Client: Which surface does the binder cover? The target is FabZ, a 3-hydroxyacyl-[acyl-carrier-protein] dehydratase from Bdellovibrionales, and the design is an 84-residue minibinder.

Target sequence: MEKVLTNKEVQEILPHRYPFLLVDCVLELKDSEQPDSKVGRSAVVIKNVTANEPFFQGHFPGFPIMPGVLLVEAMAQAAALAYYRDGEPKLNFMIAGVEKAKFRRPVTPGDQLEMHARILKDRKNMIQAECFVRVAGKVTTEATILAAISAREGEGSF

Starting binder: GKKVEIKESKDGKYKFVIESGILYNEEKELWYGYVSLKAYDAKTGELLMDSLMEAELEDKPVVEEMVKEFYPLMMRLVKMMEER

Structure prediction before any mutation:
Amino acid sequence: MEKVLTNKEVQEILPHRYPFLLVDCVLELKDSEQPDSKVGRSAVVIKNVTANEPFFQGHFPGFPIMPGVLLVEAMAQAAALAYYRDGEPKLNFMIAGVEKAKFRRPVTPGDQLEMHARILKDRKNMIQAECFVRVAGKVTTEATILAAISAREGEGSF
Amino acid sequence: GKKVEIKESKDGKYKFVIESGILYNEEKELWYGYVSLKAYDAKTGELLMDSLMEAELEDKPVVEEMVKEFYPLMMRLVKMMEER
Repeated sequence: MEKVLTNKEVQEILPHRYPFLLVDCVLELKDSEQPDSKVGRSAVVIKNVTANEPFFQGHFPGFPIMPGVLLVEAMAQAAALAYYRDGEPKLNFMIAGVEKAKFRRPVTPGDQLEMHARILKDRKNMIQAECFVRVAGKVTTEATILAAISAREGEGSF
Repeated sequence: GKKVEIKESKDGKYKFVIESGILYNEEKELWYGYVSLKAYDAKTGELLMDSLMEAELEDKPVVEEMVKEFYPLMMRLVKMMEER
């Protein structure tokens, strides 16, 4: 599959770094069908879940399952990539709400997460994104995420 | 089991109802776990936030741990709302 954004390019958009960067690359970006609107922007985003992930140390010894809250965080990073376009001001995204999240299948080492995010609402300081994760053609996780957005004052989020 | 926790913000603006539970769905043969957060305007009773995190999986211990993970995230939302 051809990448629309490499990992290097993802890191130019997102401030997250190891071990909190939960995106490997982007396979697809779609613009809004409505001019002058970010509503409807979407992305298809990849993370490969490996045996070497740091969160498997404690979750759980001998029984590796990707934490549900990290799946929500990964989908939020995907939503940020769905929202941002080159030439726009860099932004910080922070989860401000989870209206609904559902975990249908555990995520384990060897899984490739195909993360889908679509912008549903775009307000001055808030967005709502509909997200889901697919592994081997099956949905493992869904979430509707509210994210607060703010200006980023440089590289990194401090 | 089902647990219900009711909290009010210190300034009296908000009432929070947090509900969590773990149930067995006999029809699907799956364990279901959830944490629900509802936030209300304390004066008017208006529902201001309705948040739900849920898991439906074969392994009870996995569902139990996911519910434990959901709870701190819900409490973070409570704190963010109290700071408004």

Consultant: It covers an exposed strand of FabZ, around Ala96 to Phe103, and a neighbouring patch that includes His59, Phe60, Phe63 and Val69. The binder's fourth strand pairs with the target strand, while its helix lies across the patch. Structures and outcomes here are all computed, with each effect judged by a prediction model's interface score and nothing measured in a lab.

Client: The first trial is M49Q, on the binder's fourth strand. What happens?

Consultant: It is predicted to be advantageous. Met49 has no consistent contact with the target, and Gln49 only grazes target Glu99. A polar amide may suit this edge of the interface, though so light a touch explains little. Gln49 enters the parent sequence, the best design so far, against which each new trial is compared.

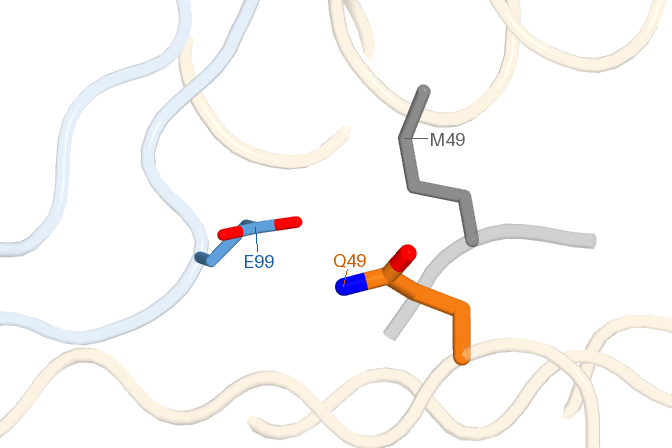
M49Q is shown with target Glu99, with the old side chain in gray, the new one in orange and the target in blue. Dashes in these pictures mark polar contacts in a single prediction; some don't hold up in repeat predictions, and the text doesn't count them.

Client: What about L77A, in the helix?

Consultant: The modelled interface deteriorates. Binder Leu77 rests on target Gly97, whereas alanine scarcely reaches Ala96. Binder Met80 also loses target Leu146, and binder Ser51 loses its hydrogen bond to the Glu99 backbone. Glycine has no side chain, so the binder probably has to supply the bulk that fills this space. Leu77 stays.

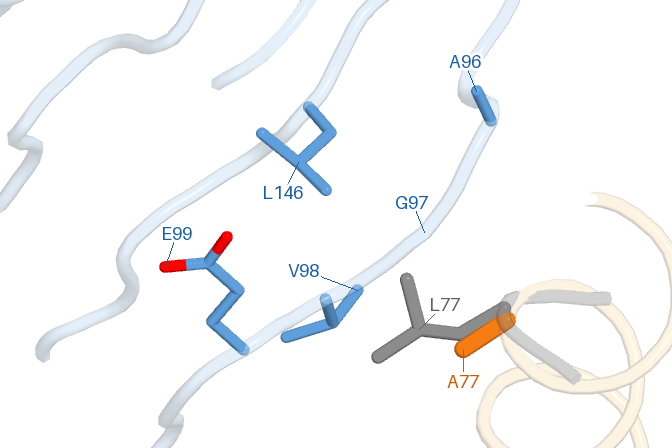
L77A is shown with target Ala96, Gly97, Val98, Glu99 and Leu146.

Client: How do E56S and L57I fare together, at the end of the strand?

Consultant: They are predicted to weaken binding greatly. Ser56 keeps the backbone hydrogen bond to target Phe103, but where Leu57 lies against target Arg104 and Arg105, Ile57 merely brushes Phe103, Arg104 and Pro106. Isoleucine branches nearer the backbone and may fit this loop poorly, while serine removes a negative charge near a basic region. Either could be responsible, and neither is kept.

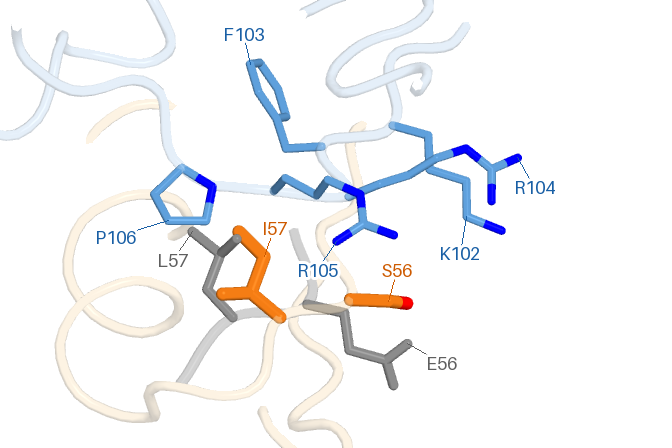
L57I and E56S are shown with target Lys102, Phe103, Arg104, Arg105 and Pro106.

Client: And E56S combined with D50F and R76E?

Consultant: That is far inferior by the score. In the parent sequence, Asp50 lightly touches target Glu99 and Lys100, Glu56 pairs with Phe103, and Arg76 donates a hydrogen bond to the Ile95 backbone, which glutamate could not do. The variant cannot be placed on the target with confidence, so its contacts offer no explanation. E56S is common to both large losses, making it a suspect without isolating it. All three mutations are dropped.

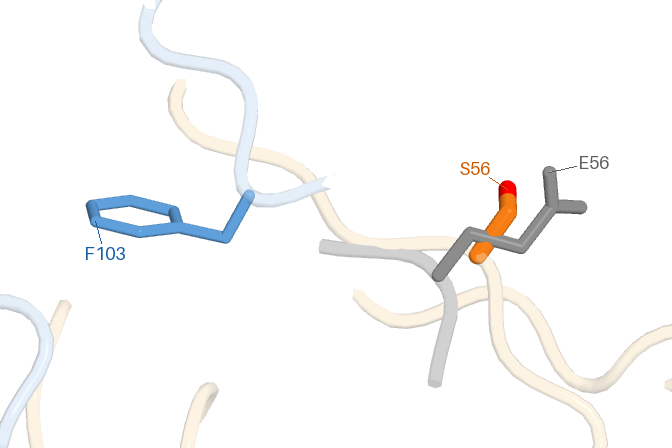
E56S is shown with target Phe103.

Client: What do D59N, L73F and M81F do?

Consultant: Together they are expected to enhance affinity. In the binder helix, Leu73 contacts target Val69, while Phe73 reaches Ile95 and Val98 as well. Loop residue 59 eases away from target Phe63, and residue 81 makes no lasting contact in either form. Binder Ser51 also shifts its hydrogen bond from the Glu99 backbone to that of Val98. A larger ring filling a hydrophobic hollow is the most plausible cause, but the credit belongs to the set, and all three are carried forward.

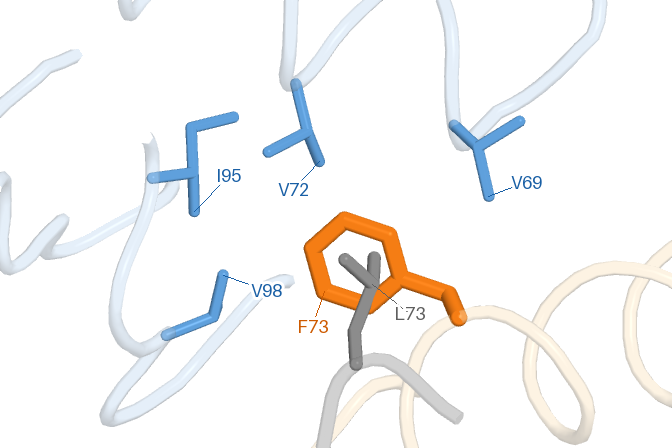
L73F is shown with target Val69, Val72, Ile95 and Val98.

Client: Take E65M, M80Y and R84V. How do they compare?

Consultant: The combination is predicted to be damaging. Binder Met80 spreads over target Met94, Ile95 and Ala96, but Tyr80 retains only Met94. Residue 65 still meets target Phe60, and residue 84 has no stable contact before or after. Flexible methionine may follow this surface better than a rigid ring does, although the other mutations could contribute. The parent sequence stands.

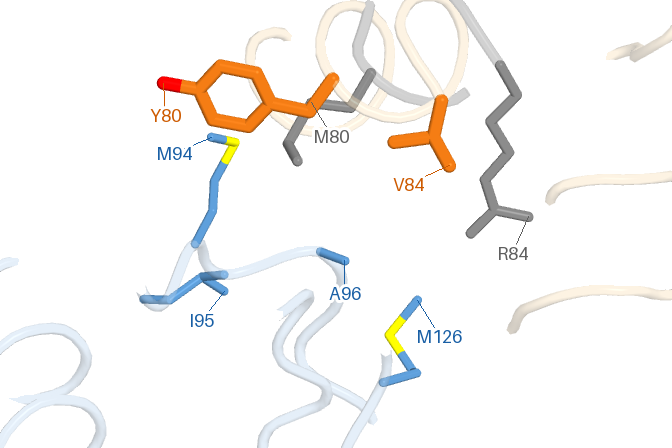
M80Y and R84V are shown with target Met94, Ile95, Ala96 and Met126.

Client: How about Q49F, L52F and E65S?

Consultant: This trial is inferior by the score. Phe49 settles on target Gly97, which Gln49 only skims, and Ser65 still touches Phe60. Phe52 preserves the backbone bonds to target Glu99 and Ala101 but loses the contact that Leu52 makes with Lys100. Leucine may sit better along the lysine's hydrocarbon stem, though no mutation can be singled out. None is adopted.

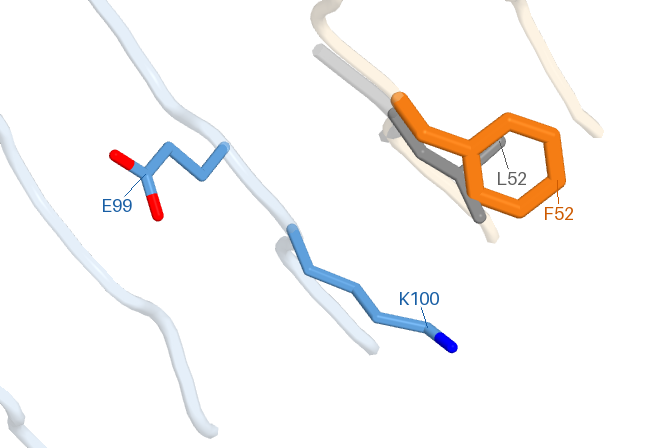
L52F is shown with target Glu99 and Lys100.

Client: What does S51H do alone?

Consultant: It is predicted to be tolerated, with essentially no change. Like serine, binder His51 hydrogen bonds to the backbone of target Val98, and it adds packing against Gly97 and Val98. There seems to be room for a larger polar residue, but the extra contact brings no clear benefit, so Ser51 remains.

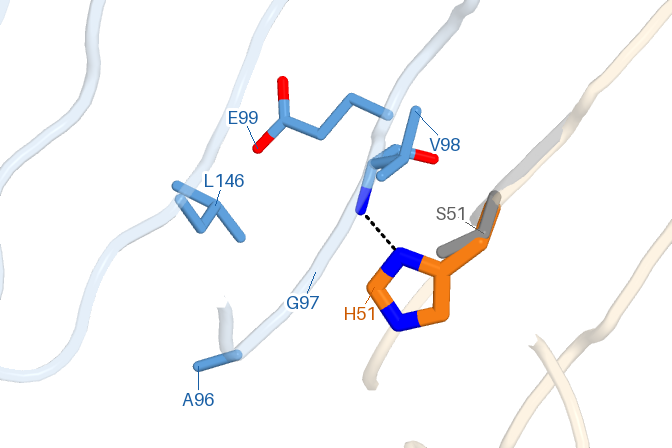
S51H is shown with target Ala96, Gly97, Val98, Glu99 and Leu146.

Client: And E54A, in the middle of the paired strand?

Consultant: The modelled interface deteriorates sharply. Alanine maintains the backbone hydrogen bonds to target Ala101 and Phe103, but the contact between binder Glu54 and target Lys102 disappears. Strand pairing alone appears insufficient, and the side chain's length or its charge could be what matters. Glu54 is retained.

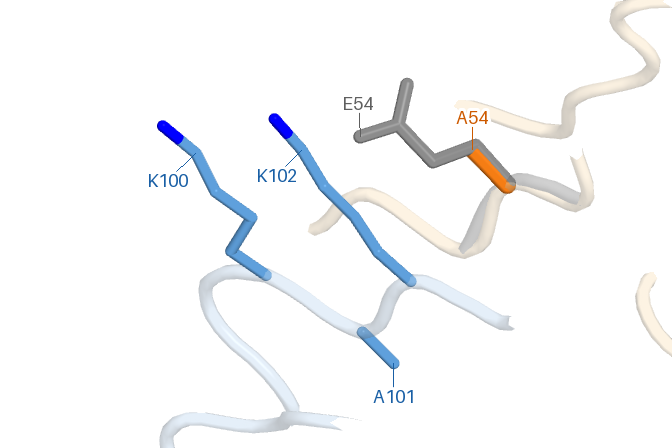
E54A is shown with target Lys100, Ala101 and Lys102.

Client: What if the same position takes a large side chain, with E54F?

Consultant: That is expected to reduce affinity severely. Phe54 keeps the same backbone bonds and lies against both target Lys100 and Lys102, so a shortage of contact is unlikely to be the problem. Alanine and phenylalanine both remove a negative charge beside these lysines. I infer that the charge matters, even though Glu54 shows no definite salt bridge. Glutamate stays.

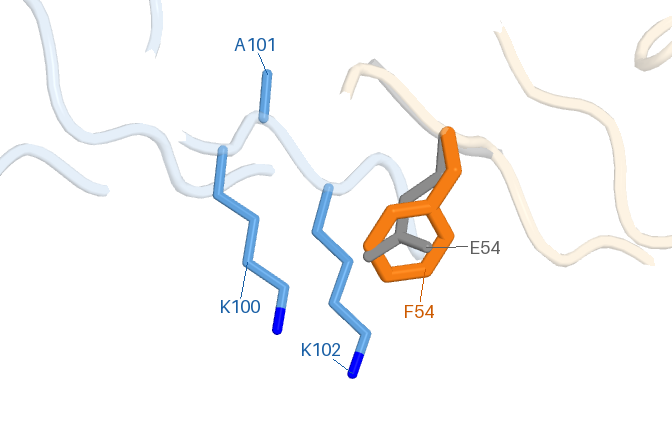
E54F is shown with target Lys100, Ala101 and Lys102.

Client: Does V62I, in the helix, change anything?

Consultant: It is about level by the score. Valine and isoleucine both nestle against target Phe63 and Ile65, a hydrophobic spot that appears to accept either. Elsewhere, binder Glu56 gains a salt bridge to target Lys102, while binder Lys28 comes close to that same positive charge, and these effects may cancel. The parent sequence keeps Val62.

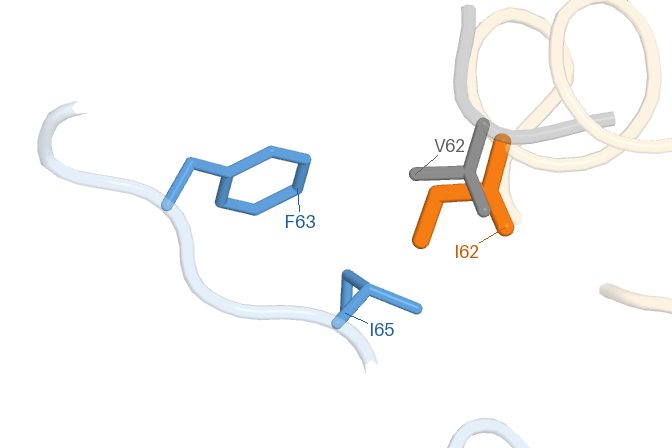
V62I is shown with target Phe63 and Ile65.

Client: What comes of S51D, E65R and E69H?

Consultant: They are predicted to be highly damaging. Binder Glu69 hydrogen bonds to target His59 and the Gly68 backbone, and touches Pro67. His69 only leans on His59, with those bonds gone. Asp51 still bonds to the Val98 backbone, and Arg65 still meets Phe60. Losing the polar anchor at 69 is a likely cause, but the new charges at 51 and 65 could also hurt. All three are discarded.

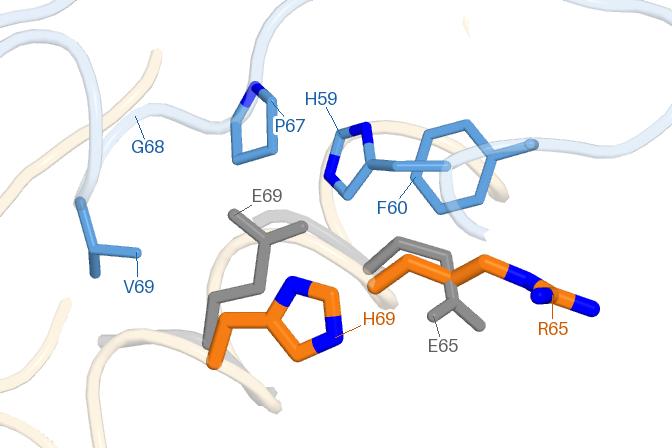
E69H and E65R are shown with target His59, Phe60, Pro67, Gly68 and Val69.

Client: How does A55M with E65T turn out?

Consultant: The pair is predicted to weaken binding. Met55 makes fuller contact with target Phe103 than alanine does, and Thr65 stays on Phe60, so the contacts don't account for the loss. Each trial that has replaced binder Glu65 has fared worse, which hints that glutamate is useful there, but always alongside other mutations. Neither change is kept.

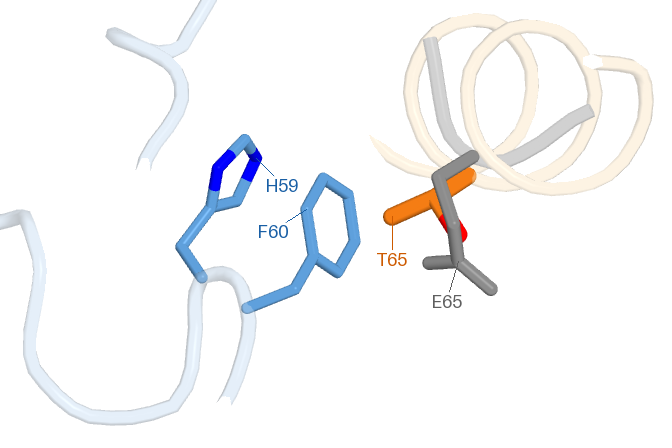
E65T is shown with target His59 and Phe60.

Client: What about F16Y, on the binder's second strand, with S51N?

Consultant: The modelled interface improves. Residue 16 has no regular target contact either way. Asn51 preserves the hydrogen bond to the target's Val98 backbone and also packs against that residue. Nearby, binder Gln49 gains a bond to the Ala96 backbone, and Leu52 switches a backbone bond from Glu99 to Val98. Asparagine may fit this strand edge well, but similar shifts occur in unsuccessful trials, and Tyr16 could act through the binder's own fold. Both mutations join the parent sequence.

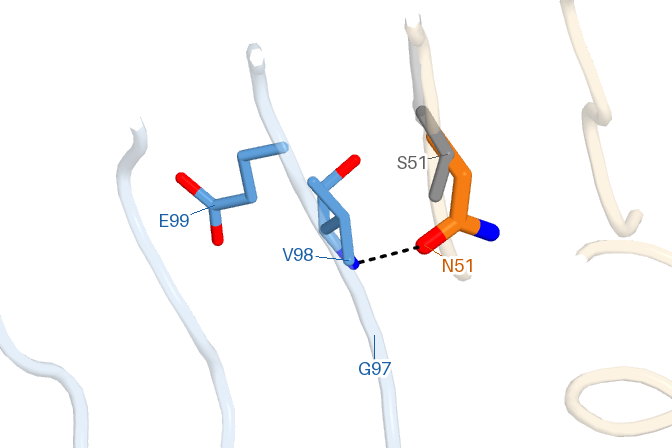
S51N is shown with target Gly97, Val98 and Glu99.

Client: And A55V by itself?

Consultant: It is predicted to be neutral. Val55 sits more fully against target Phe103 than Ala55 does, while binder Leu57 loses its contact with Arg104, perhaps an even trade. Ala55 stays.

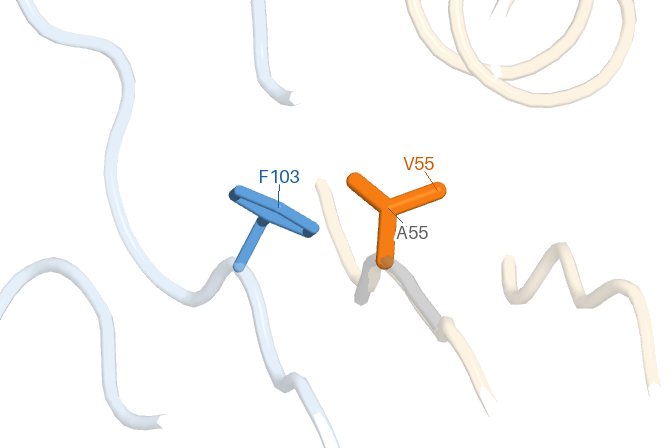
A55V is shown with target Phe103.

Client: Which design comes out best overall?

Consultant: The one carrying F16Y, M49Q, S51N, D59N, L73F and M81F. It is far superior to the start by the score, and its interface is predicted with confidence.

Final binder: GKKVEIKESKDGKYKYVIESGILYNEEKELWYGYVSLKAYDAKTGELLQDNLMEAELENKPVVEEMVKEFYPFMMRLVKMFEER

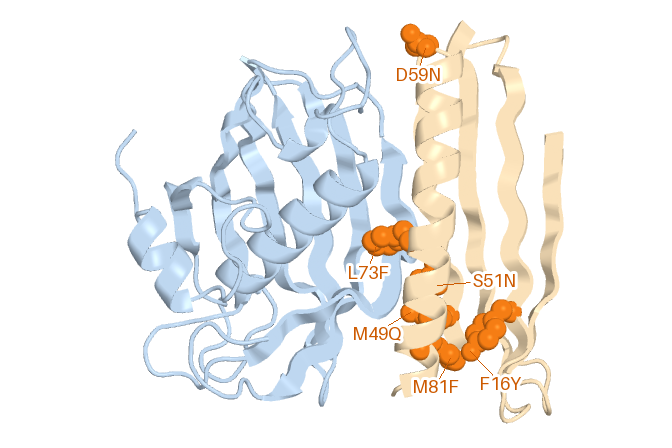
The final complex is shown with the target in pale blue, the binder in pale orange and the side chains that differ from the start as orange spheres.

Client: So what does this target want from a binder?

Consultant: The predictions favor a strand whose residues 52, 54 and 56 pair with the target backbone from Val98 to Phe103. Along it, they favor neutral amides at binder positions 49 and 51, glutamate at 54 beside target Lys102, and probably Leu52, Glu56 and Leu57. Binder Met53, Met66 and Phe70 cover target Phe103, though they are untested.

In the helix, they favor Leu77 over target Gly97 and valine or isoleucine at 62. With less certainty, since the evidence comes from combined mutations, they favor Phe73 among target Val69, Ile95 and Val98, Met80 by Met94, Glu69 bonded to His59, and Glu65 by Phe60.

The clearest things to avoid are removing the acid at 54 and shrinking Leu77. Added bulk at 51, 55 or 62 brings no predicted gain merely by being larger, so a side chain needs chemistry that matches the surface it meets.